Q: The target is a PadR family transcriptional regulator from Lactobacillus: MAIQIQTRLLEGTVLAFINQEDLYGYALTQQVQAVFNISESTIYPVLRRLKKEKYLVTYDEPFQGRNRRYYKITKAGKVELQIINAEWNEFKTKVDQVYRKKVNY

The starting binder is this nanobody, numbered sequentially along its chain: EVQLVESGGGLVKPGGSLRLSCAASGFTFSDHIMAWFRQAPGKEREFVSAITRSGSAVYADSVKGRFTISRDNAKNSLYLQMNSLRAEDTAVYYCAAKLKKGGSIFDPDANVWGQGTLVTVSS

A model of the two together, with the target as the first chain:
Amino acid sequence: MAIQIQTRLLEGTVLAFINQEDLYGYALTQQVQAVFNISESTIYPVLRRLKKEKYLVTYDEPFQGRNRRYYKITKAGKVELQIINAEWNEFKTKVDQVYRKKVNY
Amino acid sequence: EVQLVESGGGLVKPGGSLRLSCAASGFTFSDHIMAWFRQAPGKEREFVSAITRSGSAVYADSVKGRFTISRDNAKNSLYLQMNSLRAEDTAVYYCAAKLKKGGSIFDPDANVWGQGTLVTVSS
């Protein structure tokens, strides 16, 4: 098993998909699972926490006689996504520098 | 005690520049994300810019390209260079320190706030 996605980066992943378009829970799960090998049982708690922290809001739309719950990113969520992206780039740069350090002699 | 003290506000003509400073004390400045918010009369406080512990900057769309956030961890100071100022930039500008890791920068209880410095952009 390769490197596992860290929870903060999974939060960023969820925010990034919803930032592109409002998504209902199953659609979001399918999009995340297309990139990462993770379960619904890992994704749904992230959605709950992002909603609790007011990075996401929900609304219902009728679909085939049922309500379908969509997630929509808030202004706070967009700022949080930008912060997570910056933290990731800082981390990635440090790792790359260690791996690519040339030996001088 | 934790303190944030802003300075550098004033009256400036459209197209002008100002540099805001924020002196921090009472906490380990280098361990925290720092931010600028602003509040115009009759409006809600809005996000302007944030800077990570390592110096990466994030900007609201309305100020991107005109404002530059920076920090000096040795001096416990946060800065906001504001260029190409417009009338809509008129507001009280607040320095904020994100004390709680993982918390929202929009949560007033998660941040320590300064008293603010007034920036007026007018002919």
């Amino acid at each position: 098993m390769a490197i596992q996605i860290q929870t903060r980066l999974l939060e960023g992943t969820v925010l990034a998909f919803i930032n592109q378009e409002d998504l209902y829970g199953y659609a979001l799960t399918q999009q995340v699972q297309a990139v990462f090998n993770i379960s619904e049982s890992t994704i749904y708690p992230v959605l709950r926490r992002l909603k609790k922290e007011k990075y996401l809001v929900t609304y219902d739309e009728p679909f085939q006689g049922r309500n379908r719950r969509y997630y929509k990113i808030t202004k706070a969520g967009k700022v949080e996504l930008q912060i997570i992206n910056a933290e990731w780039n800082e981390f990635k740069t440090k790792v790359d520098q260690v791996y690519r350090k040339k030996v001088n002699y | 005690e934790v303190q944030l003290v802003e300075s550098g506000g004033g009256l400036v003509k459209p197209g002008g520049s100002l540099r805001l400073s924020c002196a921090a004390s009472g906490f380990t400045f280098s361990d925290h994300i720092m931010a600028w918010f602003r509040q115009a009369p009759g409006k809600e406080r809005e996000f302007v810019s944030a800077i990570t512990r390592s110096g990466s900057a994030v900007y609201a769309d309305s100020v991107k390209g005109r404002f530059t956030i920076s920090r000096d961890n040795a001096k416990n100071s946060l800065y906001l260079q504001m260029n190409s100022l417009r009338a809509e930039d008129t507001a009280v500008y607040y320095c904020a320190a994100k004390l709680k890791k993982g918390g929202s920068i929009f949560d007033p209880d998660a941040n320590v706030w300064g008293q603010g410095t007034l920036v007026t952009v007018s002919s």

A: Nothing here is measured in a lab: the structures and the effect of each edit are computed predictions.

Q: The first round is V58Y, in the binder's CDR2. How does it fare?

A: It ranks far lower and is dropped. Binder V58 rests against Q82 and I83 on a target helix, whereas the tyrosine variant has no reliable predicted pose. The aromatic ring may need more room than the helix leaves.

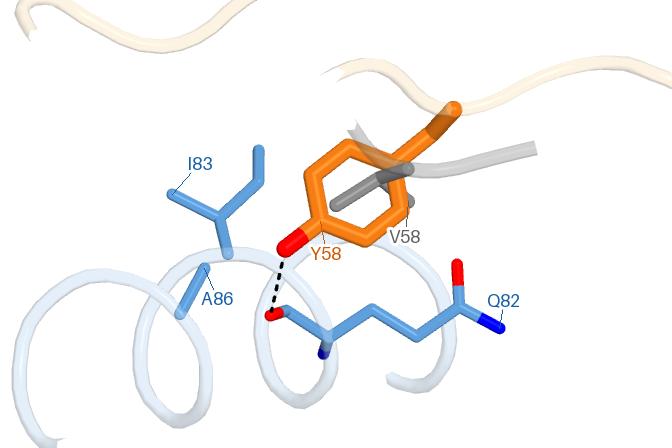
V58Y is shown with the old side chain in gray, the new one in orange, and target Q82, I83 and A86 in blue. Here and below, any dashes link polar atoms that lie close in one sampled model; some don't hold up in repeat predictions, and the text doesn't count them.

Q: What does G103K do in CDR3?

A: This edit is predicted to be beneficial and is carried forward. G103 only grazes target Y55, while K103 forms a salt bridge with target E53. The backbone of binder G102 also gains a hydrogen bond to target R49. These polar links probably anchor the loop to the target.

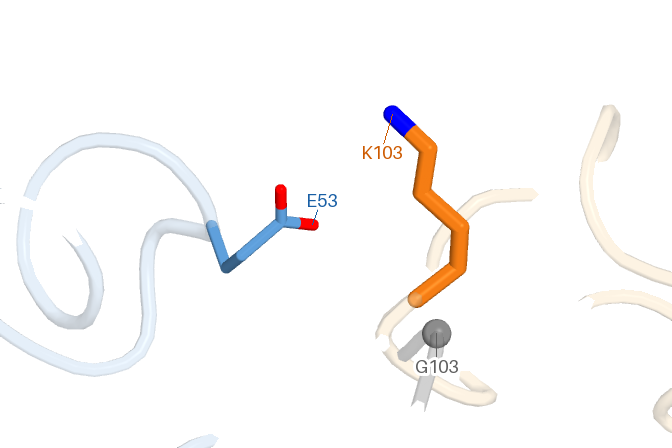
G103K is shown with target E53.

Q: And F106D, in the same loop?

A: It is predicted to bind worse than the best design so far, so F106 stays. Phenylalanine lies against target A76 and V79, but aspartate keeps only A76, and the bond from binder G102 to target R49 disappears. A short, charged side chain is likely a poor partner for this nonpolar patch.

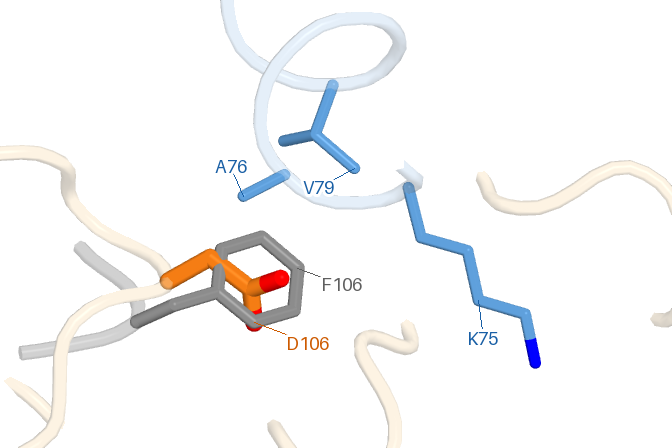
F106D is shown with target K75, A76 and V79.

Q: What happens with T52R+S54G in CDR2?

A: The pair comes out far behind in the prediction and is discarded. Beforehand, T52 hydrogen-bonds to target E90 and S54 leans on that same glutamate; afterwards, the binder cannot be placed with confidence. Arginine could be too long here despite its complementary charge, though this round does not separate the edits.

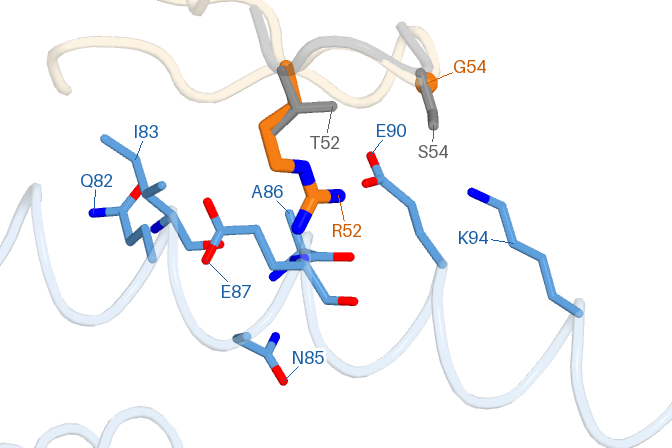
T52R+S54G is laid onto the earlier design's pose, with target Q82, I83, N85, A86, E87, E90 and K94.

Q: How does V58L compare?

A: It is predicted to be strongly deleterious, and valine stays. The fit against target Q82 and I83 gives way to an uncertain pose. Leucine is also hydrophobic, but it is longer and branches farther from the backbone, which suggests that shape matters here.

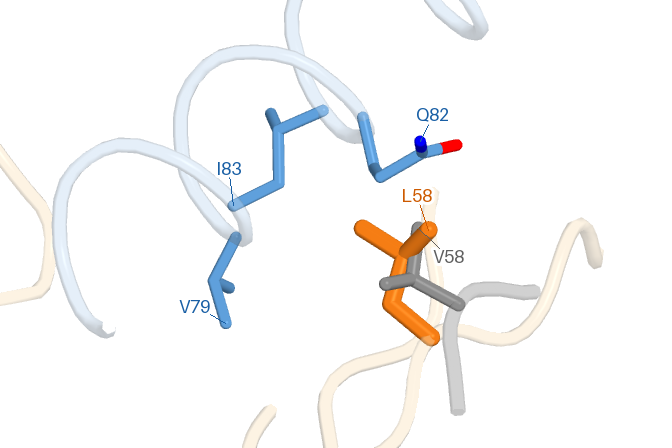
V58L is shown with target V79, Q82 and I83.

Q: What about G102Y in CDR3?

A: The edit is predicted to be neutral and is not kept. Glycine and tyrosine both hydrogen-bond to target R49 through the backbone, which may be why adding a side chain makes so little difference.

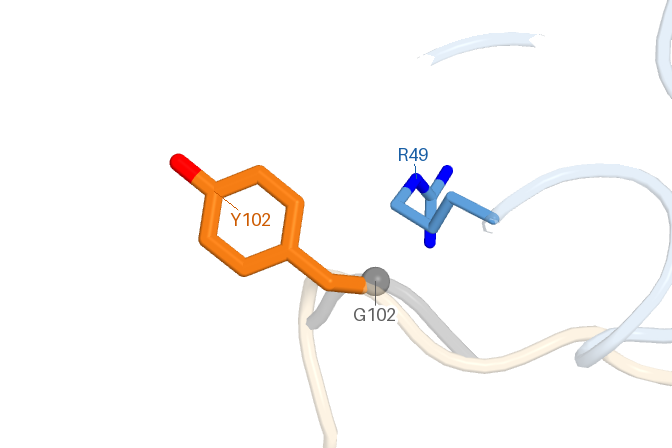
G102Y is shown with target R49.

Q: Where does F106M rank?

A: It ranks higher and joins the best design so far. Methionine covers target A76 and V79 just as phenylalanine does, so the contacts alone do not explain the gain. Its flexible, nonpolar chain might settle more easily against these small residues.

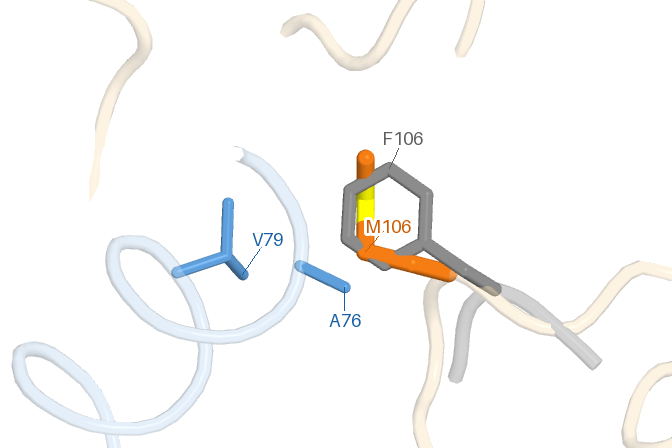
F106M is shown with target A76 and V79.

Q: What comes of M106F+D107S in CDR3?

A: The modelled interaction gets weaker, and neither edit is kept. Position 106 still meets target A76 and V79, and position 107 has no lasting target contact either way. Binder K98, however, now sits near target R8, a potentially repulsive pairing of positive charges. Undoing F106M plausibly contributes to the loss, while the role of D107S is unclear.

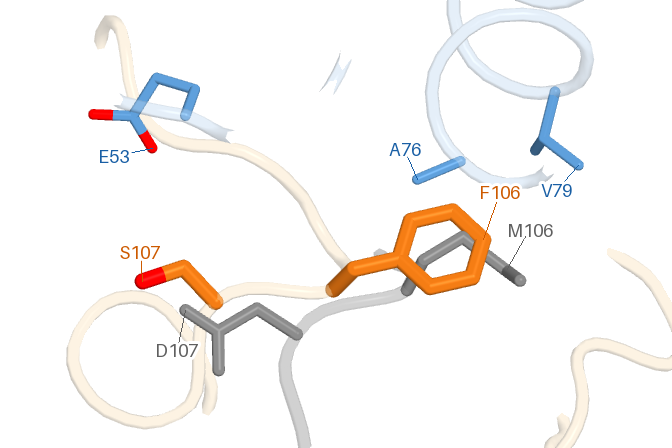
M106F+D107S is shown with target E53, A76 and V79.

Q: How does S54G+G102R do, with one edit in CDR2 and one in CDR3?

A: This variant is predicted to bind better, and both edits carry forward. Without its side chain, position 54 only brushes target E90. R102 makes glancing contact with target R49 and E53, in place of the backbone bond from G102 to R49. Attraction between arginine and E53 is conceivable, but these lighter contacts do not account for the gain, and neither edit can take the credit alone.

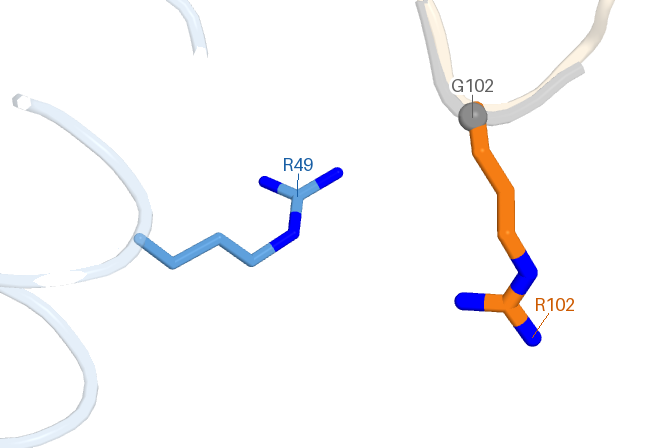
G102R is shown with target R49.

Q: And R53V+A57G in CDR2?

A: The pair comes out ahead in the prediction and becomes part of the best design so far. Neither position touches the target consistently, before or after, so the contacts offer no explanation. An indirect effect on the loop's shape is possible, from either edit or both.

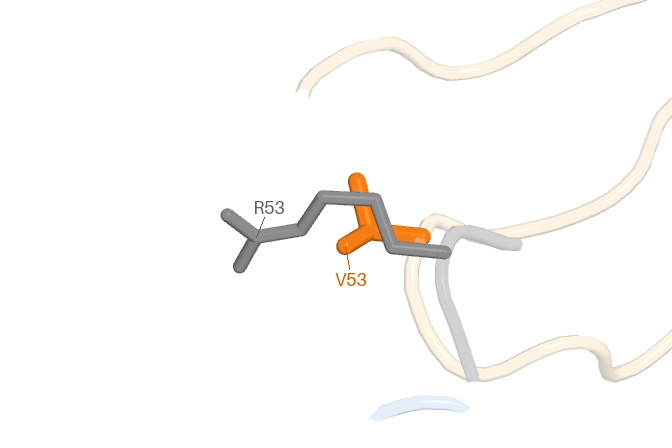
R53V is shown with no target residue close enough to be drawn.

Q: What is the effect of V58W?

A: The modelled interaction gets much weaker, so the edit is rejected. Valine sits against target Q82 and I83, but no dependable pose emerges with tryptophan. As with tyrosine and leucine, crowding against the helix is a reasonable guess.

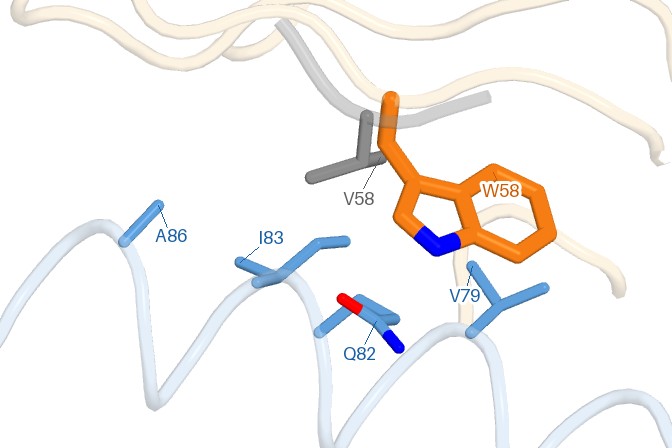
V58W is shown with target V79, Q82, I83 and A86.

Q: How about V58Y+R102K?

A: It ranks far lower, and both edits are dropped. Y58 contacts target V79 and Q82 instead of Q82 and I83, and binder framework residue F47 loses its contact with V79. K102 retains the backbone bond to target R49 that R102 makes in the best design so far. Tyrosine is the likelier cause, since V58Y alone also ranks far lower in the first round.

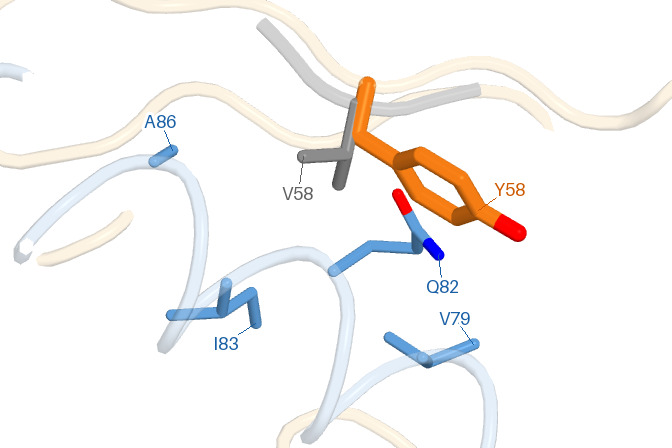
V58Y is shown with target V79, Q82, I83 and A86.

Q: What does the prediction say for V58K?

A: It is predicted to bind much worse, and V58 remains. With lysine replacing the valine that meets target Q82 and I83, the binder's placement becomes unreliable. A long side chain that brings a charge next to nonpolar I83 is probably hard to accommodate.

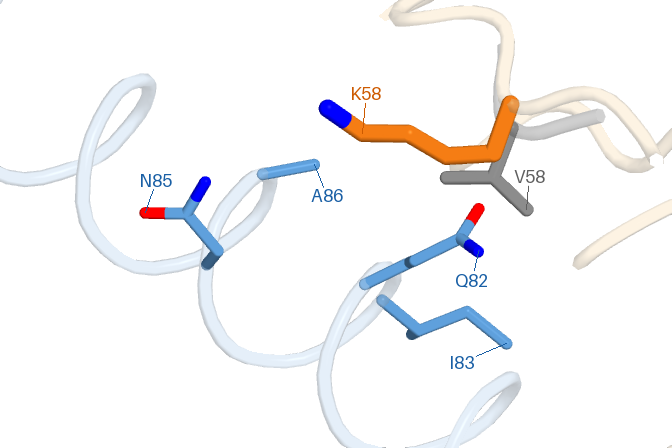
V58K is shown with target Q82, I83, N85 and A86.

Q: How does T52Y fare in CDR2?

A: This edit is predicted to be strongly deleterious and is left out. Threonine offers target E90 a hydrogen bond from a hydroxyl close to the backbone, while the tyrosine variant yields no trustworthy pose. Tyrosine carries its hydroxyl much farther out, and together with the round containing T52R, this suggests that the site suits a small residue.

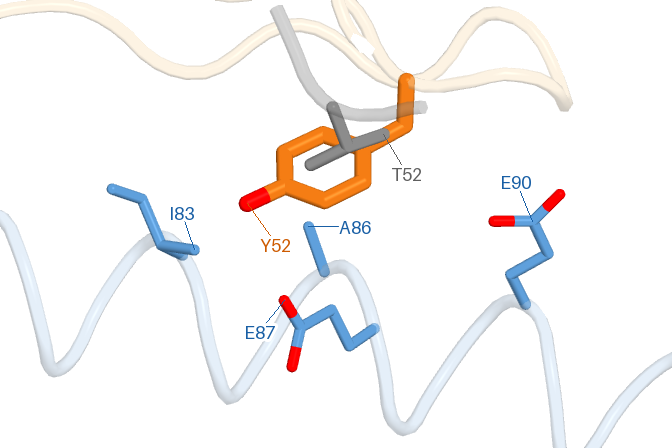
T52Y is shown with target I83, A86, E87 and E90.

Q: What about S56L+Y59H, further along that loop?

A: The variant comes out behind in the prediction and is set aside. S56 hydrogen-bonds to target E90 through both backbone and side chain. L56 keeps the backbone bond and rests against target A86 and E90, but has no hydroxyl to donate. Position 59 only skims target Q82 in either form, so the lost bond is a plausible cause, though the edits are not separated.

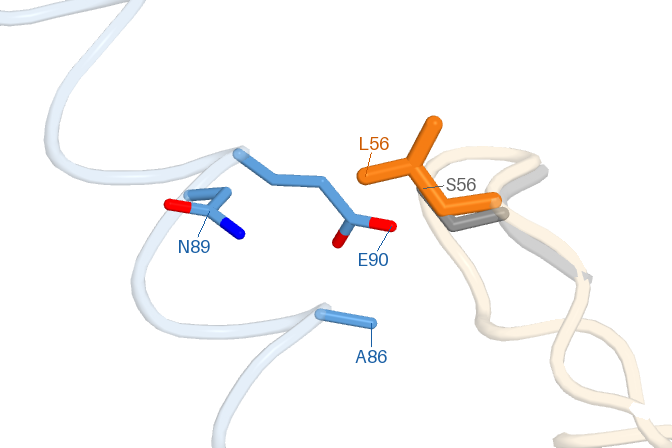
S56L is shown with target A86, N89 and E90.

Q: And Y59L?

A: It ranks about the same, and Y59 is retained. Both side chains have only marginal contact with target Q82, which suggests a tolerant position at the edge of the interface. Binder S56 gains some packing against target E90, without a clear predicted benefit.

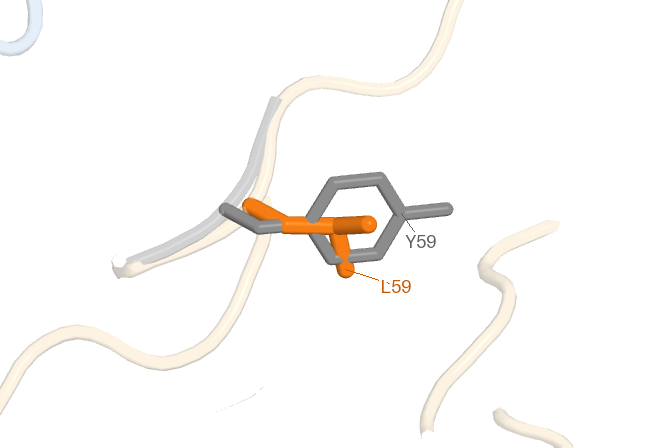
Y59L is shown with no target residue near enough to be drawn.

Q: What happens with V58Q?

A: It is predicted to bind worse and is not adopted. Glutamine still reaches target Q82 and I83, and the loss is smaller than with the other replacements here. Since the partners are unchanged, any reason is tentative, but a longer, polar chain may fit less snugly than valine.

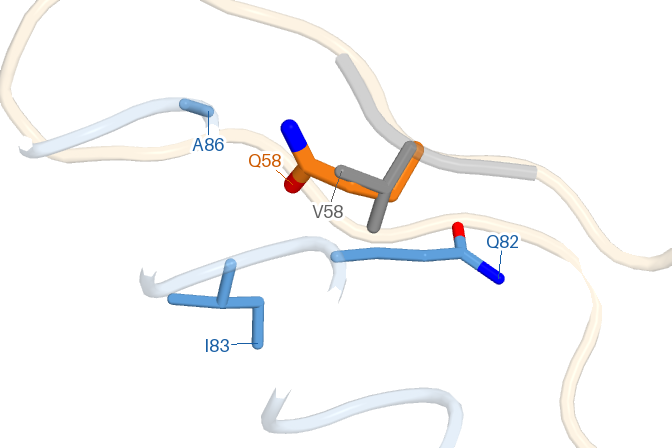
V58Q is shown with target Q82, I83 and A86.

Q: How does R102Y+M106T turn out in CDR3?

A: The modelled interaction gets much weaker, so neither edit stays. Y102 loses the backbone bond to target R49 and only grazes target E53. T106 still touches target A76 and V79, but is shorter and more polar than methionine. The neutral G102Y result casts suspicion on M106T, although tyrosine replaces arginine this time, so either edit could contribute.

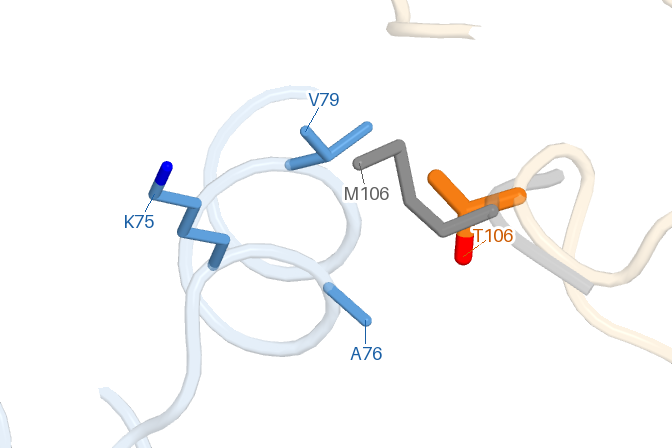
M106T is shown with target K75, A76 and V79.

Q: Which design is the best overall?

A: It carries R53V+S54G+A57G+G102R+G103K+F106M, ranks far higher than the start, and has a confidently predicted interface. Its sequence is: EVQLVESGGGLVKPGGSLRLSCAASGFTFSDHIMAWFRQAPGKEREFVSAITVGGSGVYADSVKGRFTISRDNAKNSLYLQMNSLRAEDTAVYYCAAKLKKRKSIMDPDANVWGQGTLVTVSS

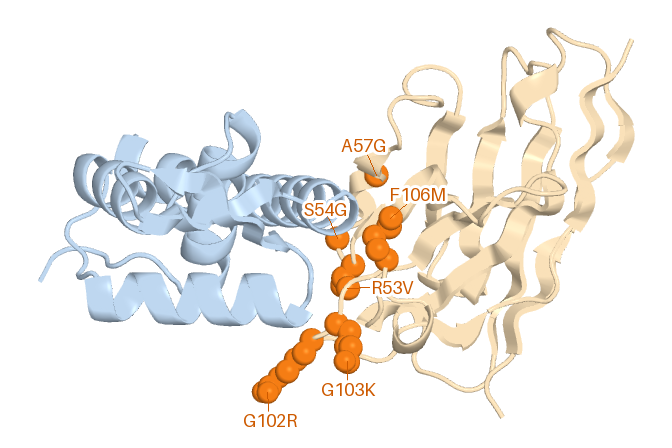
The whole final complex is shown with the target in pale blue, the binder in pale orange, and the side chains that differ from the start as orange spheres.

Q: What does this target want from a binder?

A: The predictions favor compact side chains where CDR2 meets the target helix. Binder T52 and S56 supply small hydroxyl groups that hydrogen-bond to target E90, and binder V58 fits against target Q82 and I83, ranking above every replacement tried. The target's nonpolar patch is best served by nonpolar partners: binder F47 on V79, and binder M106, preferred over phenylalanine, on A76 and V79.

Elsewhere in CDR3, the favored design makes backbone hydrogen bonds from R102 to target R49 and from S104 to target Y55, against which S104 also rests. Lysine is favored over glycine at binder position 103, although its salt bridge to target E53 is not among the final design's main contacts.

The predictions argue against longer or bulkier residues at binder positions 52 and 58, and against aspartate at 106. Less directly, because those edits come in pairs, they also discourage threonine at 106 and removing the hydroxyl at 56.